Side-chain replacements in a minibinder against a bacterial cupin

The target was a bacterial cupin domain-containing protein.

Target sequence: MKTAAAQMNVSAAHACHGGTGSLVCREVHGDYTRPEAGIKFVHDDVLPPGASIGEHRHDGDEEFYYILEGSGEMTLDDETVAVQAGDFCFTRSGHRHSLRNTGTLPLRLLVVCAKN

Starting binder sequence: GEVQEMLKNYRKRYEEFRAKADEEKREVLDSIHENLETFVKLYEKSVAEKDEDDFDDEEEEEIEKQVKFYMAMSLEAMENILENDPDDKKDRH

The predicted pose of the binder on its target:
């Protein structure tokens, strides 16, 4: 199956996981009606300066962020780390993460969430 | 230039979407709009201050690329908001 970029739905998430601002999301892949699917969704997310994905814990799934453009700050459980384009951050089930755009440019990332 | 023409179209479309939106949807449209206009100001600064210490050609090119991309995504997101419930997917990221 191939999905052209122009056919992907584009949506917004305001105050995602209790964060700040609104991110804009290209929904690369996701079939929320198929509970047996291993990959829950794939998103191309853009966080404008000051926007964040609030801290949340994964349960029954795991998720990575692959930073495509920009820079920001993540929490990974109890650690705070800087991230930049090319960085990969993986959060397993039972663990927490957040992401905030601390820069002056859009922070763009690929988000993949998979059941485990 | 191209960014200014895209901005003219974007602002027209934003006002059209805003006029059709109820209060809840309008709040989200306005948040997206404010974020985009902040990027536009950065872009305009990068163009105006190109020969100063603040911005070089590479930084300006990158800012221009990102403002075009974000503008296109913002319009698509706004259209989606008018057609759908804005709360459906806010906790899937």
């Amino acid at each position: 199956m191939k999905t052209a970029a122009a056919q992907m739905n584009v949506s917004a998430a305001h105050a995602c996981h209790g964060g700040t601002g609104s991110l804009v999301c290209r929904e690369v892949h996701g079939d929320y009606t198929r509970p047996e699917a291993g990959i829950k969704f794939v998103h191309d997310d853009v966080l404008p300066p000051g926007a964040s994905i609030g801290e949340h814990r994964h349960d029954g799934d795991e998720e990575f962020y692959y930073i495509l453009e920009g820079s920001g700050e993540m929490t990974l459980d109890d650690e705070t780390v800087a991230v930049q384009a090319g960085d990969f951050c993986f959060t397993r089930s039972g663990h927490r993460h957040s992401l905030r755009n601390t820069g002056t440019l859009p922070l763009r990332l690929l988000v993949v969430c998979a059941k485990n | 230039g191209e960014v200014q023409e895209m901005l003219k179209n974007y602002r027209k479309r934003y006002e059209e979407f805003r006029a059709k939106a109820d209060e809840e949807k309008r709040e989200v449209l306005d948040s997206i709009h404010e974020n985009l206009e902040t990027f536009v100001k950065l872009y305009e600064k990068s163009v105006a201050e190109k020969d100063e210490d603040d911005f070089d050609d590479e930084e300006e090119e990158e800012i221009e690329k990102q403002v075009k991309f974000y503008m296109a995504m913002s319009l698509e997101a706004m259209e989606n908001i008018l057609e759908n419930d804005p709360d459906d997917k806010k906790d899937r990221h």

All structures and binding effects described here were predicted by computation, and none was measured.

The first variant, Arg92→Ile in the binder's tail, was predicted to impair binding. In the starting design, arginine lay against the target's Tyr32 and Phe41, and its backbone hydrogen-bonded to His43. The variant could not be placed reliably on the target, leaving isoleucine's contacts unknown.

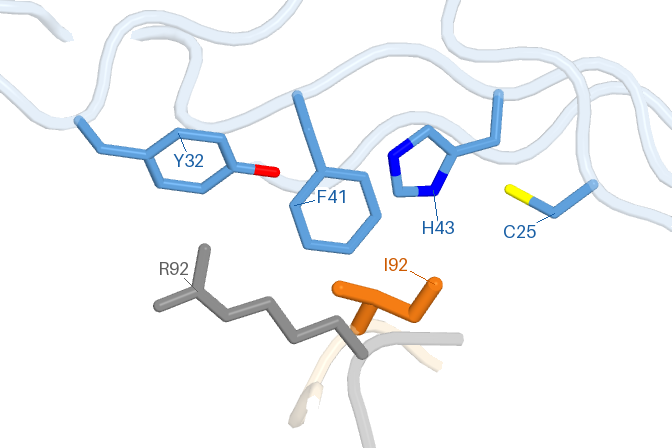
Binder Arg92→Ile, with the old side chain in gray, the new one in orange, and target Tyr32, Phe41 and His43 in blue. In every panel, a dashed line is a polar contact in that particular model; the text goes by what most predictions agree on, which may be fewer bonds.

With Ala77→Lys in the binder's third helix, the modelled interface deteriorated sharply. Alanine had sat against target Val10 and Ser11. No trustworthy pose emerged, but a long, charged side chain plausibly cannot fit where a methyl group meets a strand.

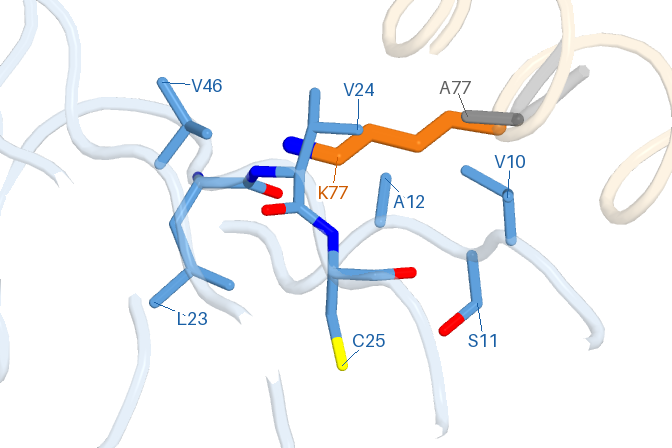
Ala77→Lys laid onto the earlier design's pose, near target Val10, Ser11 and Val24.

Phe39→Met, in the second helix, was predicted to improve binding greatly. Phenylalanine had touched target Leu105 and Pro106; methionine kept Pro106 and exchanged Leu105 for Pro49. Binder Leu42 also reached Pro49, and binder Ser31 gained a hydrogen bond to His14. A flexible hydrophobic chain may settle between these proline-bearing loops more easily than a rigid ring. This variant became the incumbent, the best design so far and the basis for further replacements.

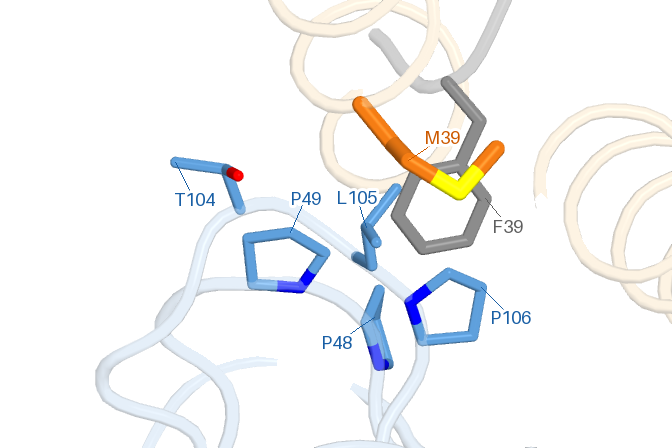
Phe39→Met with target Pro49, Leu105 and Pro106.

On this new background, Arg92→Ile was predicted to impair binding severely. Isoleucine touched target Cys16 and His43, with a backbone hydrogen bond to His17, but gave up Tyr32 and Phe41. Binder Glu76 also lost its salt bridge to target Arg26. The short, branched chain seemed a poor substitute for arginine's reach along aromatic rings.

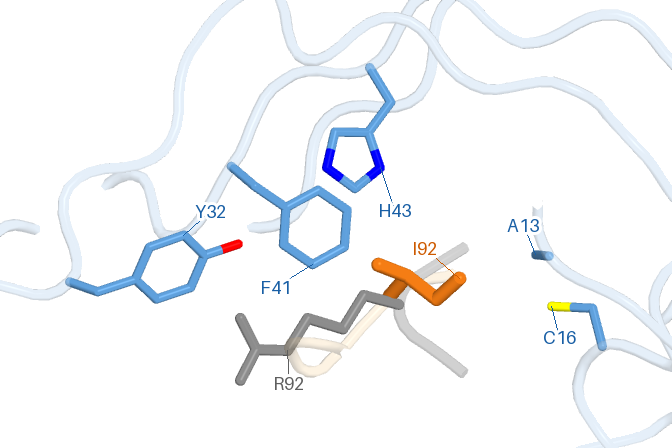
Arg92→Ile with target Cys16, Tyr32, Phe41 and His43.

Ser31→Arg in the second helix caused a large deterioration of the modelled interface. Serine had hydrogen-bonded to target His14 and Ser22, whereas arginine merely rested against His14 and binder Val28 lost touch with that histidine. The site appears to suit a small hydroxyl group at close range.

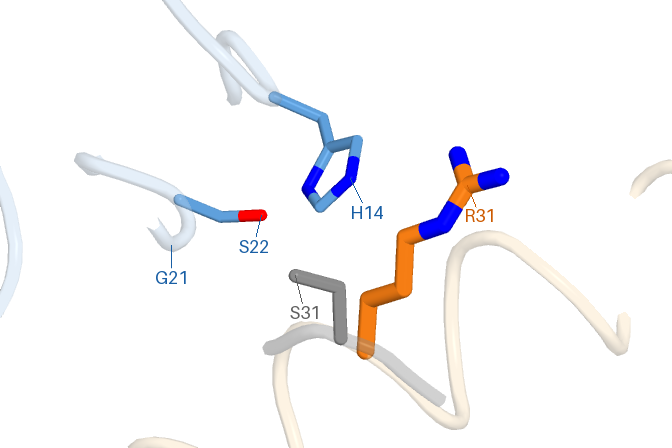
Ser31→Arg with target His14 and Ser22.

For Asn80→Tyr in the third helix, the prediction was improved binding. Asparagine's hydrogen bond to target Asn9 gave way to packing along Asn9, Val10 and Ser11, and binder Ala77 gained contact with Val10. Covering this stretch with a broad ring probably outweighed the polar bond. Tyr80 joined Met39 in the incumbent.

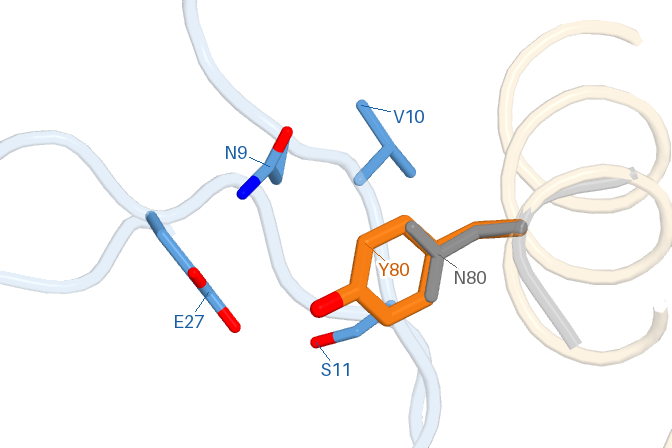
Asn80→Tyr with target Asn9, Val10 and Ser11.

The modelled interface deteriorated markedly with His93→Ile at the binder's C-terminus. Histidine had nestled among target Cys16, Leu23, Cys25, His43, Asp45 and Ile53, hydrogen-bonding to Asp45. Isoleucine retained the backbone bonds to His17 and His56 but packed only against Cys16 and Leu23. This partly polar pocket seems to need a side chain that both fills it and bonds to the aspartate.

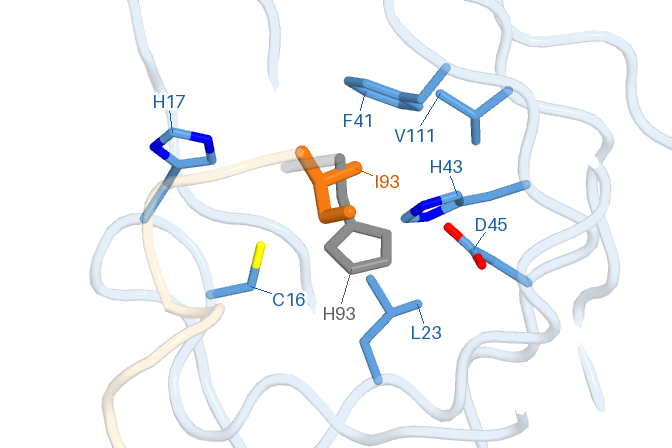
His93→Ile with target Cys16, Leu23, His43 and Asp45.

Glu76→Tyr in the third helix was predicted to impair binding substantially. Both side chains touched target Val10, but only glutamate formed a salt bridge with Arg26. The lost charge pair is the likely explanation, as the ring found no new partner in return.

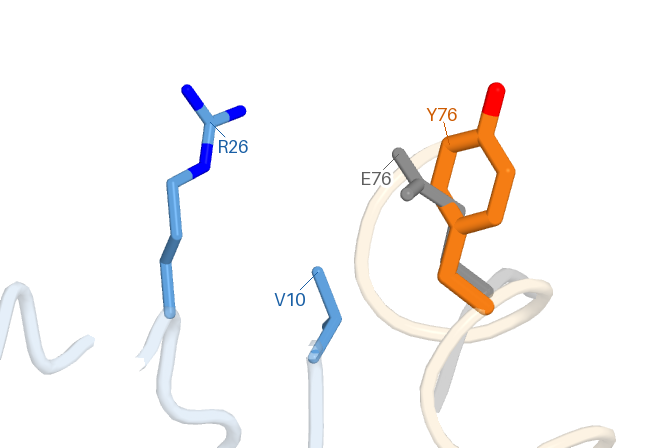
Glu76→Tyr with target Val10 and Arg26.

Ser74→Lys, in the same helix, made the modelled interface deteriorate considerably. Serine had only grazed target Val24, and lysine found no lasting partner. Meanwhile, binder Ser31 lost its hydrogen bonds to His14 and Ser22. The larger residue may have shifted how the helices sat on the target, though the local contacts explain little.

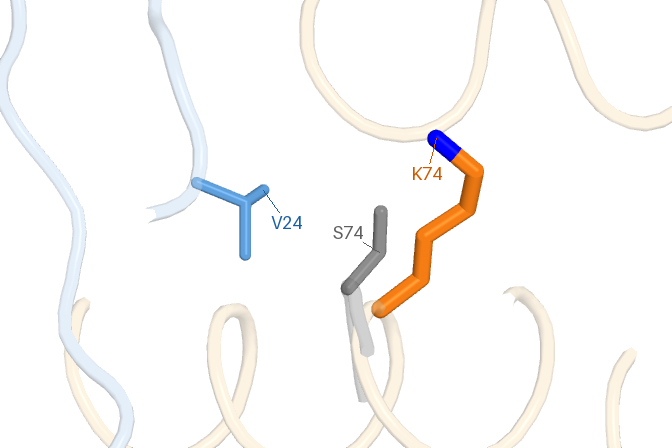
Ser74→Lys with target Val24.

Together, Val28→Tyr + Ala77→Phe were predicted to impair binding heavily. Valine had rested on target His14, and alanine on Val10, Ser11 and Val24. The variant had no dependable pose. Crowding at position 77 would agree with the lysine result there, but neither ring can be blamed individually.

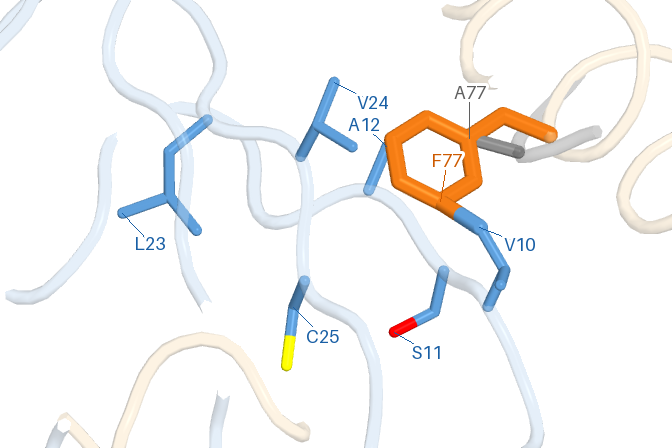
Ala77→Phe, from the paired replacement, near target Val10, Ser11 and Val24.

With Gln66→Gly in the third helix, the modelled interface deteriorated. Glutamine had lain against target Glu69; glycine left that contact behind and only brushed Pro106. Removing the side chain probably cost useful packing, and glycine also tends to destabilize helices.

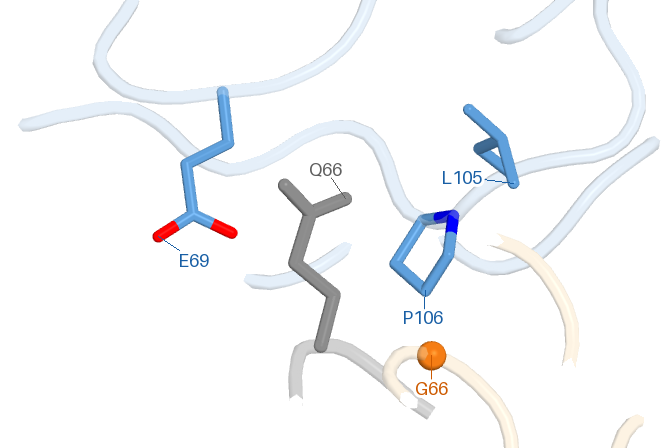
Gln66→Gly with target Glu69, Leu105 and Pro106.

The pair Gln66→Arg + Lys89→Met was predicted to improve binding. Arginine kept the contact with target Glu69 and added a salt bridge to it, packing against Leu105 and a hydrogen bond to the Pro106 backbone. Its charge may also have offset the repulsion between binder Glu62 and target Glu69. In the tail, methionine gave up lysine's salt bridge to target Glu27 and contact with Tyr32, instead spreading over Asn9, Ser11, Cys25, Glu27 and His43. Either replacement could account for the gain, and both entered the incumbent.

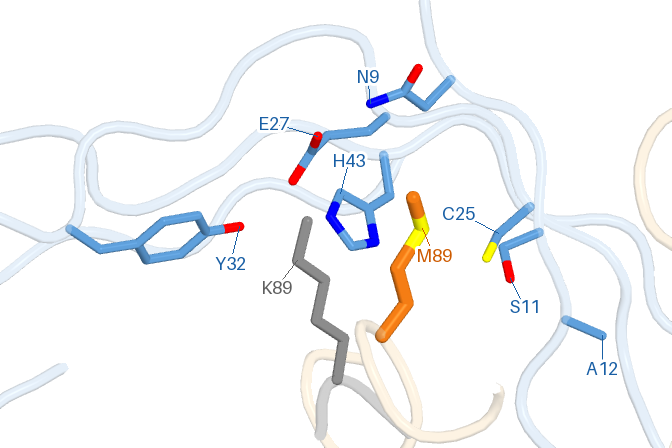
Lys89→Met, from the paired replacement, with target Asn9, Ser11, Cys25, Glu27, Tyr32 and His43.

Tried on the updated incumbent, His93→Ile was predicted to impair binding. Isoleucine touched only target Cys16 and Cys25, losing the hydrogen bond to Asp45 and the backbone bonds to His17, His56 and Tyr65. Again, a purely hydrophobic side chain seemed unable to stand in for the imidazole.

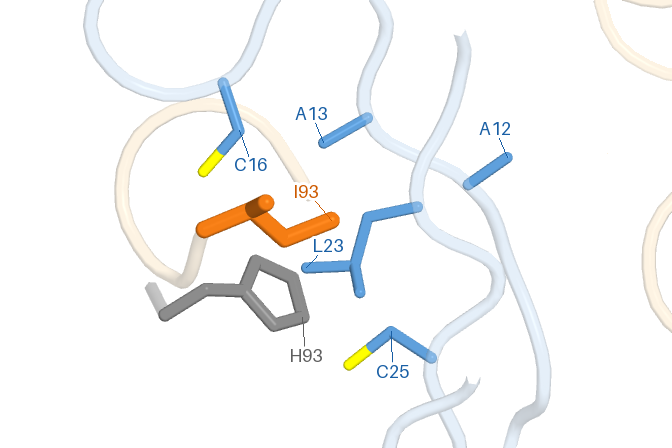
His93→Ile, with the old binder laid onto the new pose, near target Cys16, Leu23 and Cys25.

Phe69→Trp in the binder's third helix led the modelled interface to deteriorate. Tryptophan kept phenylalanine's contact with target Arg108 and added Val46. However, binder Met73 lost Cys25 and Val46, and binder Glu76 lost its salt bridge to Arg26. The bigger ring may have gained its contact by displacing its neighbours along the helix.

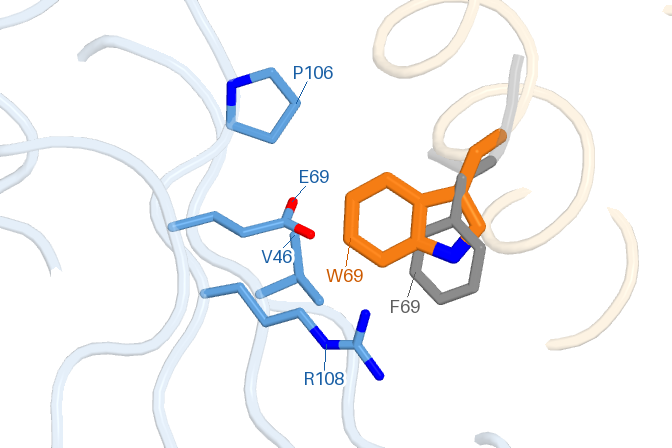
Binder Phe69→Trp with target Val46 and Arg108.

Arg92→Ile, now alongside Met89, was once more predicted to impair binding. Isoleucine touched target Phe41 and His43, but lost Tyr32 and the backbone bond to His43. Both of those were missing whenever this replacement could be placed, suggesting that they help to secure the tail.

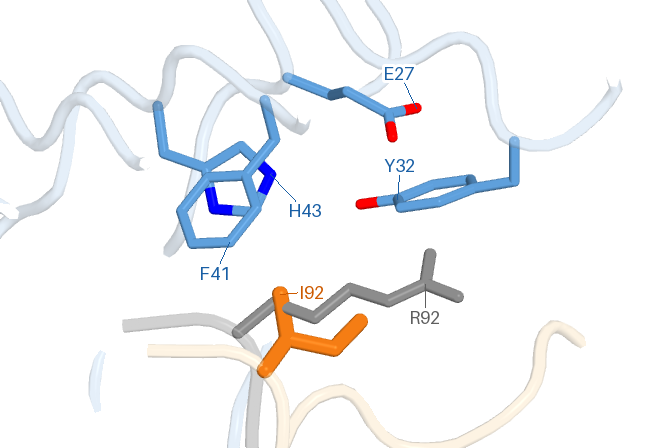
Arg92→Ile with target Tyr32, Phe41 and His43.

Asp91→Asn in the tail left predicted binding essentially unchanged. Both residues packed against target His17 and made the same kinds of backbone-mediated hydrogen bonds with it. The negative charge therefore appeared dispensable when shape and polarity were preserved.

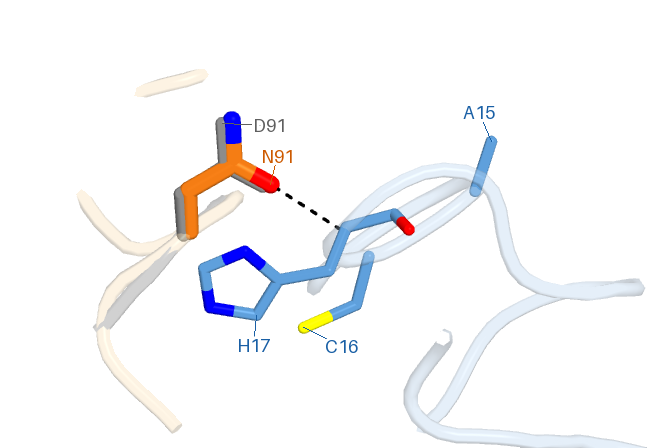
Asp91→Asn with target Ala15, Cys16 and His17.

After Leu29→Ile in the second helix, the modelled interface was about as good as before. Neither residue made sustained contact with the target, so exchanging these similar hydrophobic chains probably mattered little. The incumbent kept both Leu29 and Asp91.

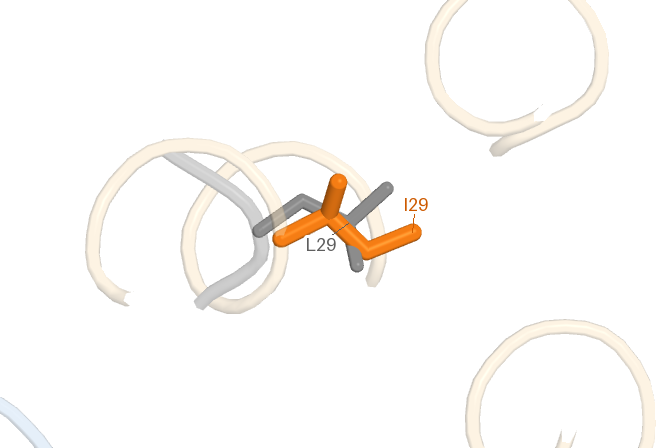
Leu29→Ile, with no target residue near enough to be drawn.

Phe69→Trp + Lys90→Ser was predicted to impair binding. Tryptophan again touched target Val46 and Arg108, while binder Met73 again lost Cys25. Lysine's hydrogen bonds to the backbone of target His14 and Ala15 were exchanged for a main-chain bond between serine and His17. Since tryptophan had been unfavorable alone, serine's own effect remained uncertain.

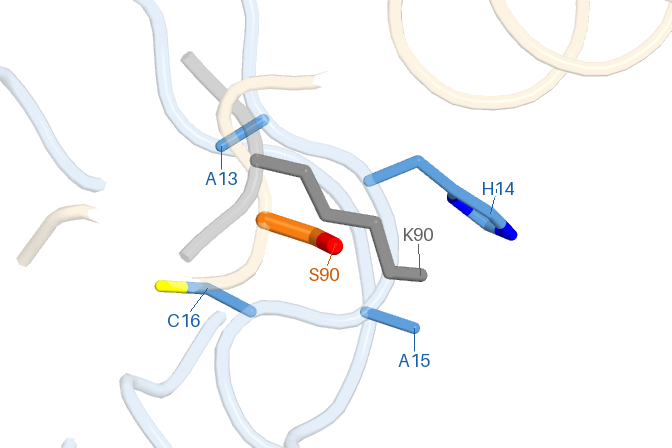
Lys90→Ser, from the paired replacement, with target Ala13, His14, Ala15 and Cys16.

The best design overall carried Phe39→Met + Gln66→Arg + Asn80→Tyr + Lys89→Met. It was predicted to bind far better than the starting design, and its interface was modelled with confidence.

Final binder sequence: GEVQEMLKNYRKRYEEFRAKADEEKREVLDSIHENLETMVKLYEKSVAEKDEDDFDDEEEEEIEKRVKFYMAMSLEAMEYILENDPDDMKDRH

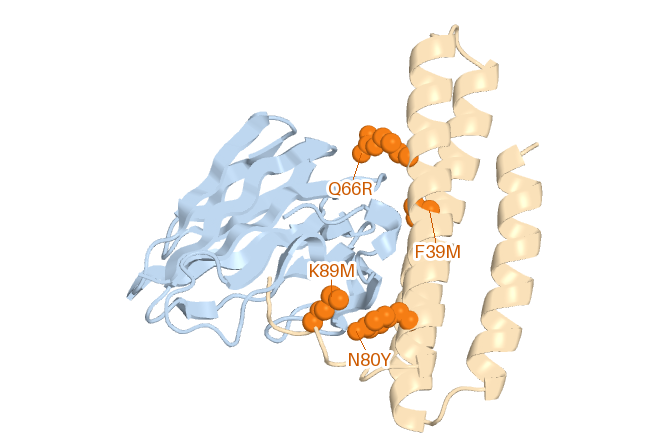
The whole final complex, with the target in pale blue, the binder in pale orange and the side chains that differ from the start as orange spheres.

Against this target, the predictions favor a binder that holds on with two helices and a C-terminal tail. In the second helix, they favor flexible, hydrophobic methionine at binder position 39, between target Pro49 and Pro106, and a small hydrogen-bonding serine at 31, beside His14 and Ser22.

In the third helix, the preferred residues are acidic glutamate at 76 opposite target Arg26, aromatic tyrosine at 80 over Asn9 to Ser11, and small side chains at 74 and 77. Binder Tyr70 and Met73 pack broadly around target Val24 and Val46, although neither was varied. Arginine at 66, facing target Glu69, and methionine at 89 in the tail are supported only as a pair.

At the end of the tail, the predictions favor long arginine at 92 along target Tyr32 and Phe41, and histidine at 93 in the pocket containing Asp45. Conservative changes at 29 and 91 appear tolerated. The models argue against isoleucine at 92 or 93, long basic side chains at 31, 74 or 77, glycine at 66, tryptophan at 69, and trading the salt bridge at 76 for an aromatic ring.